# Reading a minibinder interface on Lactococcus nucleoside 2-deoxyribosyltransferase

The residue to get your bearings from is a methionine on one of the target's helices, surrounded by four hydrophobic side chains of the starting binder. The target is nucleoside 2-deoxyribosyltransferase from Lactococcus, and the minibinder has 89 residues. All structures and outcomes here are computed predictions, not measurements.

Target sequence: MKVYLATPMNGKSIEEIKEKIADFASLLANKGIDFFNPFLETVAKDNAADGIVKDKRPIEMLCNSARYIEDCDGVIVIGSREEFKQSKGCQIEAMIAALYDKDCYLYDGNEFKRFKSIELKFGVEK

Starting binder: LSELDQEALSRLEATVDEAKRTGDTDSLSFDREDAQRLVVLVMKIEAGVPMAPAVIRLIYSIFNFLVIIMLEGPNRTLEEGDRDFFNPN

The two are predicted to dock like this:
Amino acid sequence: MKVYLATPMNGKSIEEIKEKIADFASLLANKGIDFFNPFLETVAKDNAADGIVKDKRPIEMLCNSARYIEDCDGVIVIGSREEFKQSKGCQIEAMIAALYDKDCYLYDGNEFKRFKSIELKFGVEK
Amino acid sequence: LSELDQEALSRLEATVDEAKRTGDTDSLSFDREDAQRLVVLVMKIEAGVPMAPAVIRLIYSIFNFLVIIMLEGPNRTLEEGDRDFFNPN
Repeated sequence: MKVYLATPMNGKSIEEIKEKIADFASLLANKGIDFFNPFLETVAKDNAADGIVKDKRPIEMLCNSARYIEDCDGVIVIGSREEFKQSKGCQIEAMIAALYDKDCYLYDGNEFKRFKSIELKFGVEK
Repeated sequence: LSELDQEALSRLEATVDEAKRTGDTDSLSFDREDAQRLVVLVMKIEAGVPMAPAVIRLIYSIFNFLVIIMLEGPNRTLEEGDRDFFNPN
């Protein structure tokens, strides 16, 4: 079992985001659930020394992380509904999960809410 | 914007407009390839690829509607299988 962790980052300090992810990762580890954390790869490359995350090459960064959704069983957005609505990156990651029949959840620090599945007519029988 | 992209947006727009007119989002369905094209187009806009402002508004209108539908899904108690996967107790 492996989950992709999507985290709204706009306006948050690097340390705030790291602590939030670390707390949730501990929860997953206690259940024996593996995870992918794209934030570490993105933050290491951006090196936002003033503590504000900057998104300088948004498609390249998103593609480099989102390709790992294929290797995961689901996506978990770690944030509030309001934070999700303000994050195009997380919205795209959640939509990719829906398009490839992956489960997607929002975790606001208290409970999980499952995203509504979008019914897709096929494609596949063309 | 390719002809395939324009056709996909036209189909998606028609589906969204019908759902808004009827208020019925529970039986809403989309062509998977159309939705995939939509996601790619949103990514291009976020990267600064130039597009006509009317096209940008159309793409975001459709995408934001789909996002709202996803968020308005039922807030349900996790089922036992979901609980084993995501519930720490």

Each mutant is built on and compared with the template, meaning the best design so far. Replaced residues are the binder's, and the partners they contact are the target's.

## 1. Ser29Asp, Glu33Ser and Met70Gly

Binder Ser29 lies against target Glu119 and Lys121, and Glu33 pairs with Lys126. Met70 contacts Ala94, Met95, Phe115 and Ile118. Once all three are replaced, the predicted interaction is undermined. No reliable pose emerges, so losing the methionine's packing is only one plausible cause.

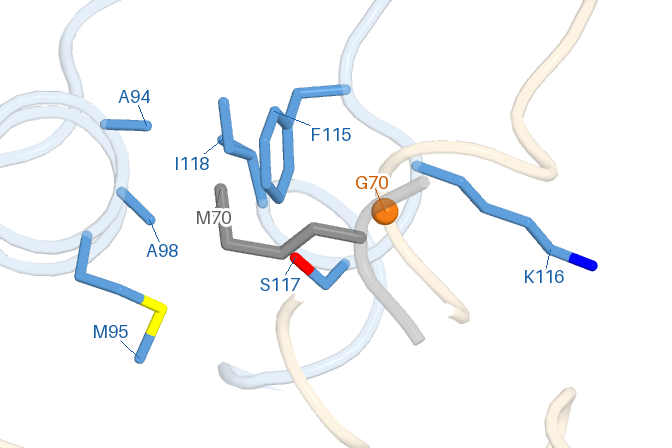
Met70Gly near target Ala94, Met95, Phe115 and Ile118, with the old side chain gray, the new residue orange and target residues blue. The close-ups each come from a single predicted structure, whose polar contacts are dashed; some don't hold up in repeat predictions, and the text doesn't count them.

## 2. Phe63Asp and Phe85Lys

Phe63 rests on target Lys88, Gln91, Ile92 and Met95, and Phe85 on Met1 and Val3. With these replacements, predicted binding goes down sharply. The binder cannot be placed with confidence, probably because charges suit these largely nonpolar surfaces poorly.

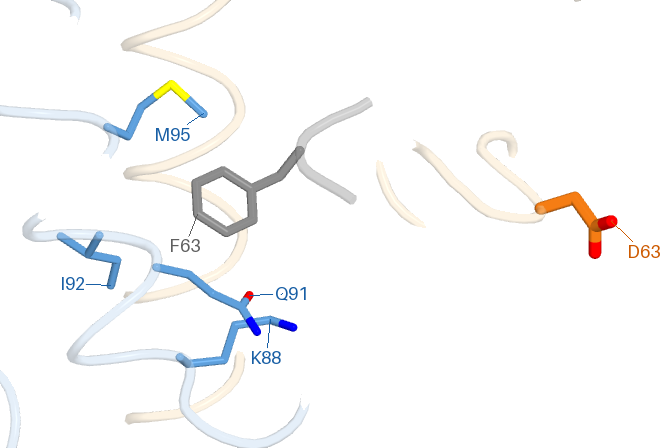
Phe63Asp, laid onto the template's pose, beside target Lys88, Gln91, Ile92 and Met95.

## 3. Phe63Asn

Here only the ring between target Lys88 and Met95 is replaced. With Phe63Asn, the binder is expected to hold the target less firmly. There is no dependable pose to inspect, but a small amide presumably cannot cover the surface the ring does.

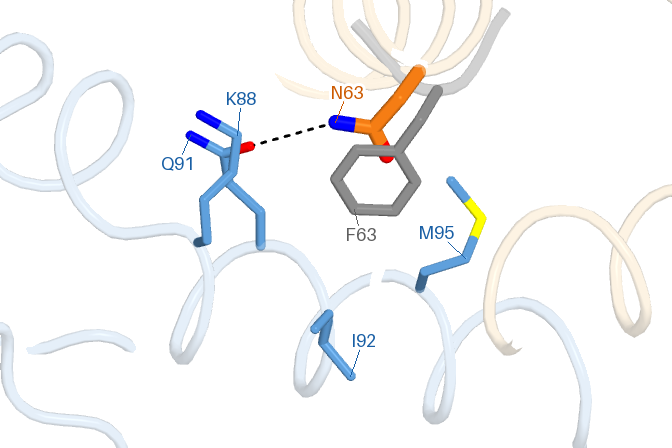
Phe63Asn with target Lys88, Gln91, Ile92 and Met95.

## 4. Val67Gly

Val67, in the binder's third helix, touches target Phe84 and Gln91. Val67Gly appears highly detrimental to modelled binding. The pose becomes uncertain; glycine may both leave a gap and loosen the helix.

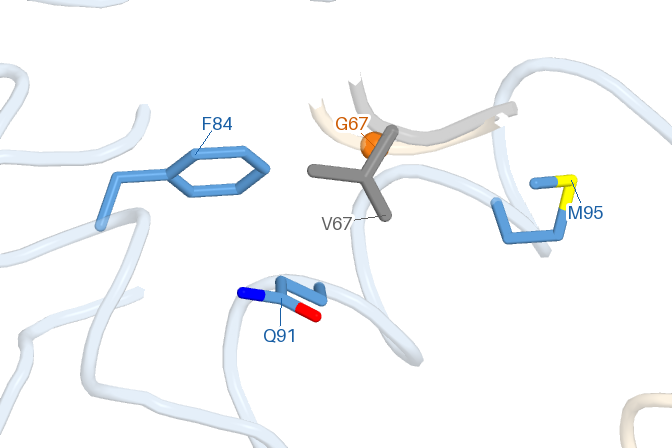
Val67Gly opposite target Phe84, Gln91 and Met95.

## 5. Asp26Thr

Loop residue Asp26 forms a salt bridge with target Lys116. Given threonine, the binder is predicted to end up binding about as well as before. The bridge goes, as does a hydrogen bond from binder Thr25, so both seem dispensable. The template is unchanged.

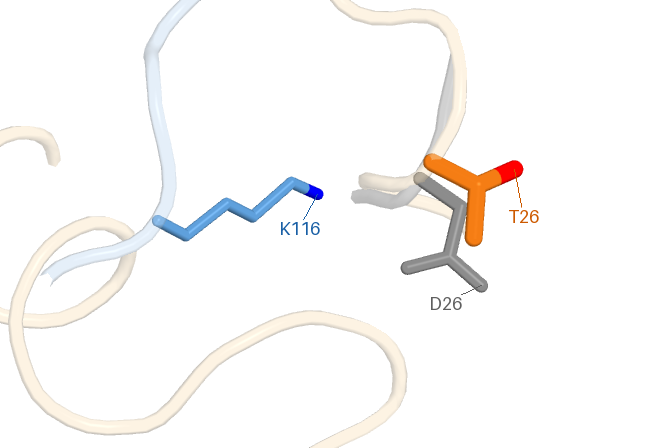
Asp26Thr next to target Lys116.

## 6. Phe30Leu and Arg76Met

Phe30, on the binder's strand, contacts target Ile118, while Arg76 sits near the likewise positive Arg114. The mutant's computed interaction gains strength over the template, and both replacements are carried forward.

Leu30 keeps the packing and the backbone hydrogen bonds to Glu119 and Lys121. Met76 lies against Phe112 and Arg114 and forms a backbone hydrogen bond with Phe112. Relief of charge repulsion is a likely reason, though neither replacement is tested alone.

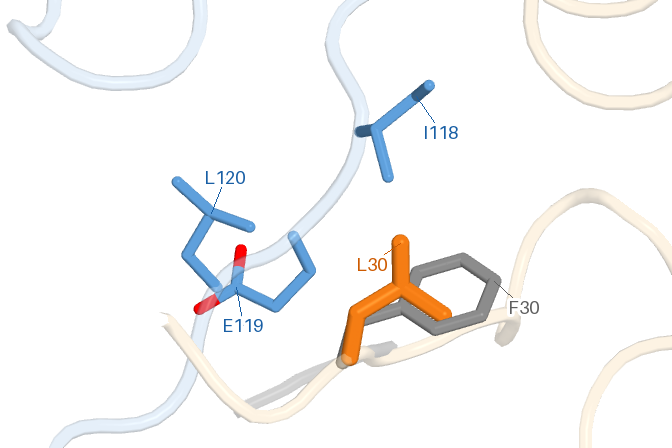
Phe30Leu alongside target Ile118, Glu119 and Leu120.

## 7. Met76Phe and Thr77Val

Met76 contacts target Phe112 and Arg114, while Thr77 only grazes Phe112. Once both are replaced, the predicted interaction is preserved, and the template stands. Phe76 meets Tyr105 and Phe112, and Val77 reaches Glu111. Position 76 seems to accept another large hydrophobic side chain.

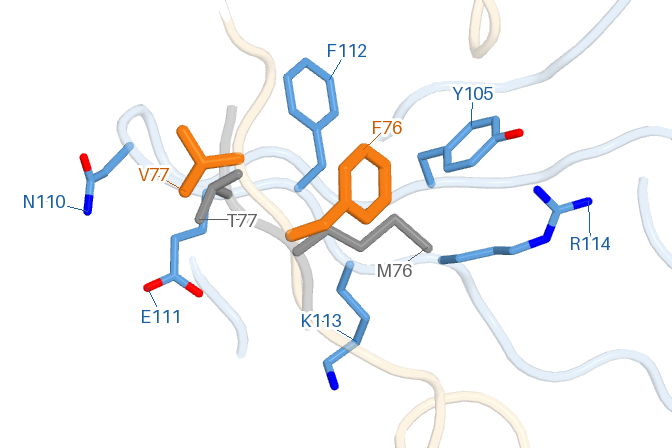
Met76Phe and Thr77Val with target Tyr105, Glu111, Phe112 and Arg114.

## 8. Gly81Val

Gly81, in the binder's fourth helix, hardly reaches target Phe112. What happens with Gly81Val is that predicted binding goes up, making this the template. Valine settles against Tyr105 and Phe112, probably filling space that glycine leaves empty. Nearby, binder Leu78 gains a contact with Leu27.

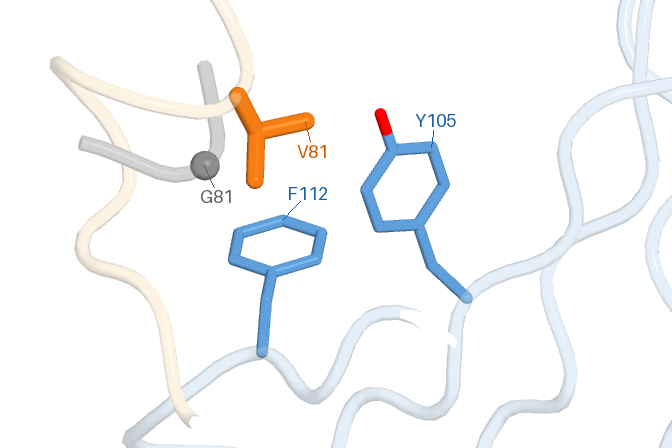
Gly81Val facing target Tyr105 and Phe112.

## 9. Gln36Ala

Gln36, in the binder's second helix, leans on target Leu99. With Gln36Ala, the modelled binder holds the target about as firmly, so the template stays. Alanine still touches Leu99, suggesting that the amide adds little.

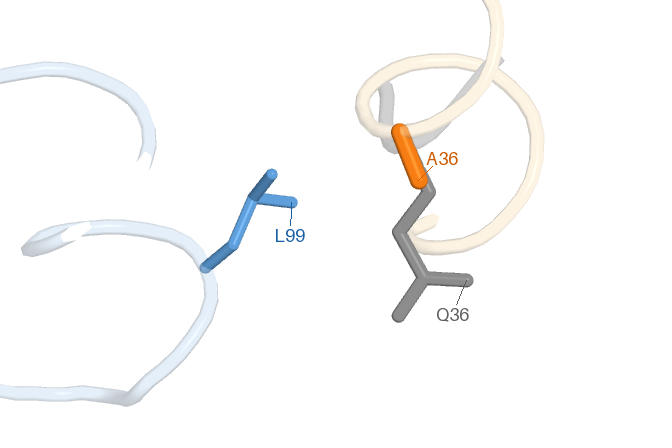
Gln36Ala beside target Leu99.

## 10. Met43Glu and Phe86Tyr

Met43 contacts target Leu62 and Ile92, and Phe86 nestles among Leu28, Lys31, Ile33 and Ile76. As for this pair of replacements, the binder ends up binding worse in the prediction. Glu43 touches Pro58 and Ile92, while Tyr86 only brushes Met1 and Lys31. Both add polarity at greasy sites, and either could be responsible.

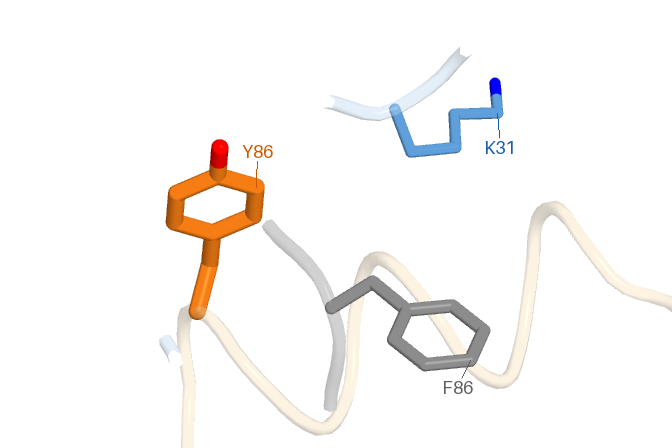
Phe86Tyr near target Lys31, with the old binder laid onto the new pose.

## 11. Ile69Val

Ile69, in the third helix, makes only glancing contact with target Lys116 and Ile118. The mutant's predicted interaction keeps the strength of the template, which is retained. Valine is equally peripheral, which may be why trimming a carbon matters little.

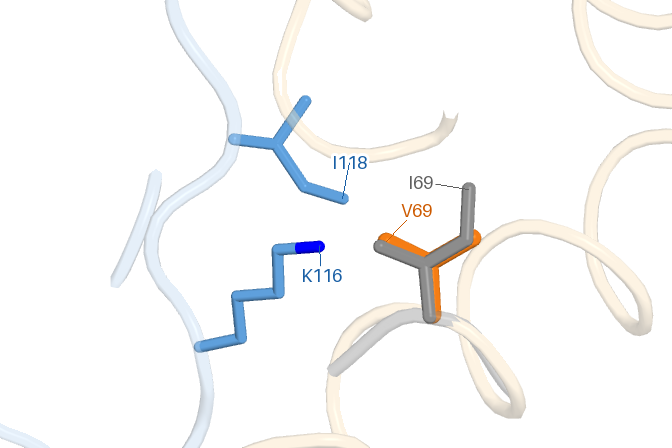
Ile69Val with target Lys116 and Ile118.

## 12. Phe63Ser and Met76Gln

Phe63 covers the target helix around Ile92, and Met76 now contacts Tyr105 and Arg114. Once these replacements are made, the computed interaction is weakened. Ser63 scarcely reaches the target, binder Leu66 and Met70 lose Met95, and Gln76 loses Tyr105. Given mutant 3, the missing ring could be explanation enough, although glutamine may contribute.

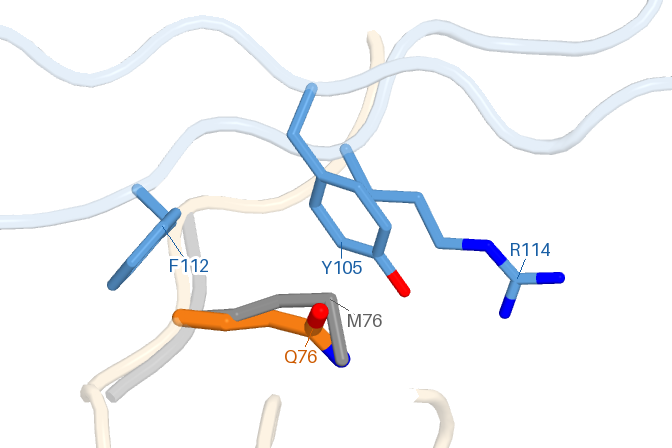
Met76Gln among target Tyr105, Phe112 and Arg114.

## 13. Arg32Met and Pro74Gln

Arg32 forms a salt bridge with target Asp101 and a hydrogen bond to the Leu99 backbone, while Pro74 rests on Arg114. With both replaced, predicted binding stays put, as does the template. Met32 lies against Leu99, Leu120 and Phe122, and Gln74 keeps its backbone bond to Arg114. Nonpolar packing may make up for the lost bridge.

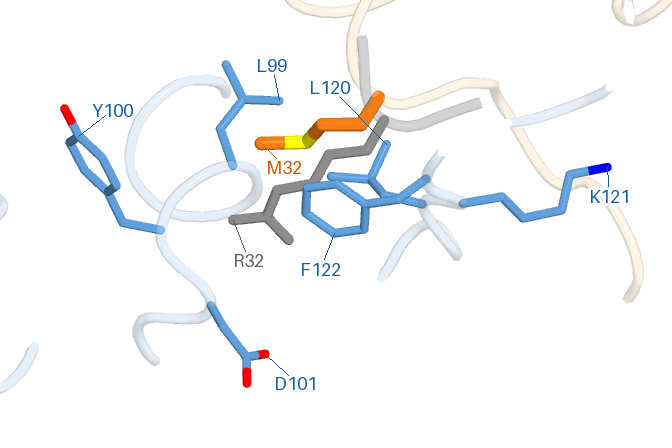
Arg32Met with target Leu99, Asp101, Leu120 and Phe122.

## 14. Val67Gln

Val67 still contacts target Phe84 and Gln91. With Val67Gln, the binder is expected to hold on about as firmly, and the template keeps valine. Glutamine retains only the Gln91 contact. Set beside glycine's result, this suggests that some bulk or helix support matters more here than hydrophobicity.

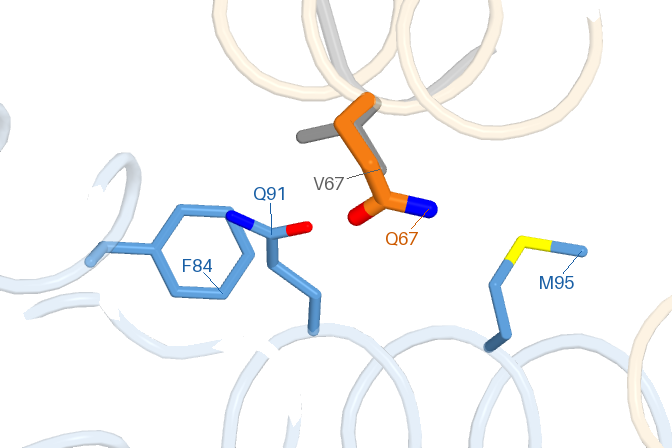
Val67Gln opposite target Phe84, Gln91 and Met95.

## 15. Ala35Val, Gln36Ala and Ile69Val

Ala35 just skims target Leu99 and Leu120, Gln36 touches Leu99, and Ile69 grazes Lys116 and Ile118. The combination appears beneficial to predicted binding and becomes the template.

Val35 fits against Met95, Leu99 and Leu120, Ala36 keeps Leu99, and Val69 now engages Ile118. The latter two replacements are each neutral alone, so better filling by Val35 is the likeliest cause, though the three may cooperate.

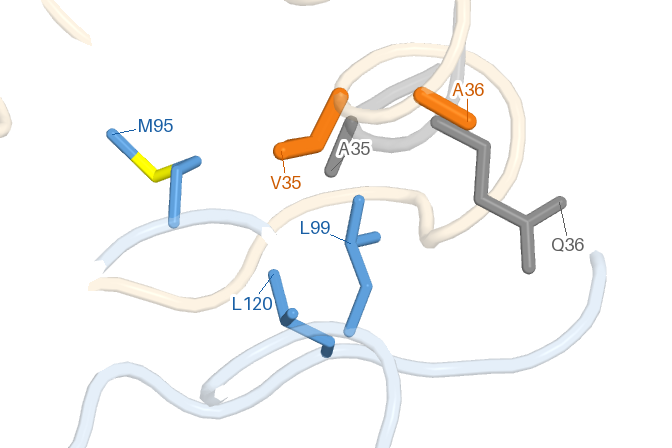
Ala35Val and Gln36Ala with target Met95, Leu99 and Leu120.

## 16. Met76Gly

Met76 lies along target Arg114 and shares a backbone hydrogen bond with Phe112. As for Met76Gly, the binder is predicted to end up binding far worse. The backbone bond survives, but the side-chain packing disappears. That alone hardly explains so large a drop; a floppier loop may add to it.

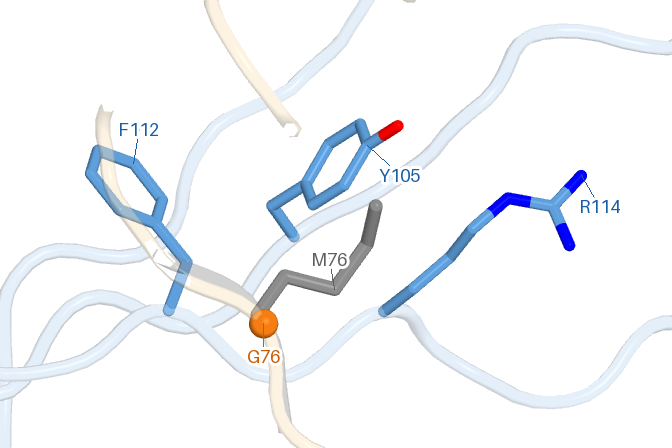
Met76Gly near target Tyr105, Phe112 and Arg114.

## 17. Arg32Lys and Leu78Ser

Arg32 pairs with target Asp101, and Leu78 contacts Leu27 and Phe112. The mutant's computed interaction roughly matches the template's, so neither replacement is kept. Lysine preserves the salt bridge and the packing on Leu120 and Phe122. Ser78 makes almost no contact, implying that the leucine is not essential.

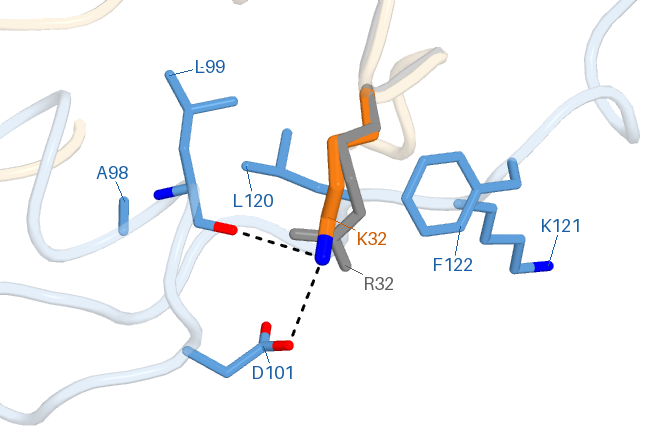
Arg32Lys with target Leu99, Asp101, Leu120 and Phe122.

## 18. Arg32Asp and Asp82Gln

Both old residues form salt bridges, Arg32 with target Asp101 and Asp82 with Lys31. Once they are replaced, the modelled interaction is undermined. Asp32 still touches Lys121 and Phe122, and Gln82 touches Lys31, but both bridges are gone. Since position 32 tolerates methionine, the likelier causes are repulsion from Asp101 or the lost pairing with Lys31.

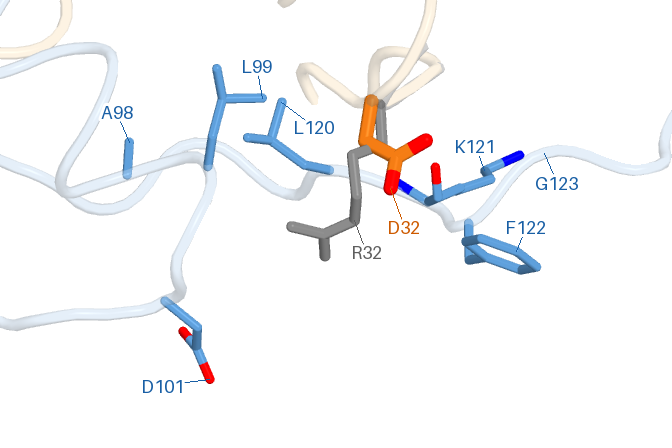
Arg32Asp near target Asp101, Lys121 and Phe122.

## 19. Asp82Gly

Asp82, the fourth helix's partner for target Lys31, is now replaced alone. With Asp82Gly, predicted binding goes down. Glycine makes no consistent target contact, which points to a useful salt bridge, although it may also destabilize the helix.

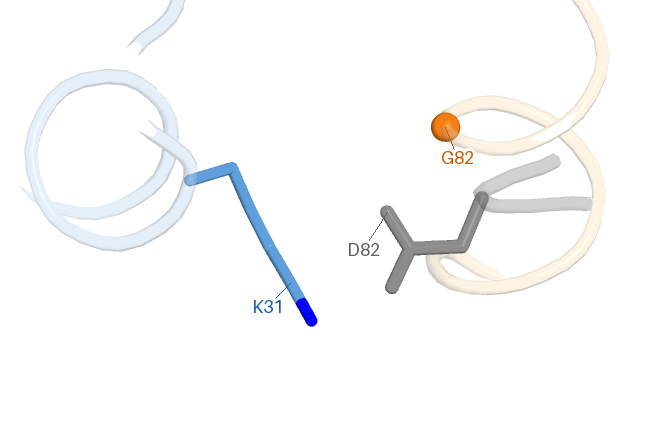
Asp82Gly beside target Lys31.

## What this target wants from a binder

The best design is mutant 15, which carries Phe30Leu, Ala35Val, Gln36Ala, Ile69Val, Arg76Met and Gly81Val. Its interface is confidently modelled, and its predicted binding is far better than the starting binder's.

Final binder: LSELDQEALSRLEATVDEAKRTGDTDSLSLDREDVARLVVLVMKIEAGVPMAPAVIRLIYSIFNFLVIVMLEGPNMTLEEVDRDFFNPN

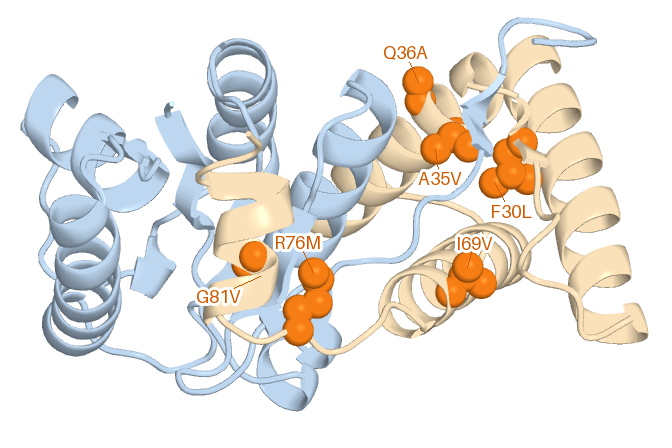
The final complex, with the target pale blue, the binder pale orange and side chains that differ from the start as orange spheres.

The predictions favor hydrophobic cover for the target helix around Met95, with a ring at binder position 63, more than glycine at 67, and probably valine at 35. Near target Tyr105, Phe112 and Arg114, they favor valine at binder position 81 and a large nonpolar residue, methionine or phenylalanine, at 76. Binder Met43, Met70, Phe85 and Phe86 also look worth keeping, though they are only changed in combinations. Backbone hydrogen bonds from binder positions 30, 32, 70, 74 and 76 line the target's C-terminal stretch.

Salt bridges seem unequal. The predictions favor keeping binder Asp82 opposite target Lys31, but tolerate threonine at binder position 26 and lysine or methionine at 32. They disfavor glycine at 67, 76 and 82 and small polar residues at 63. Less certainly, they argue against charges on nonpolar patches and against like charges facing target Asp101 or Arg114.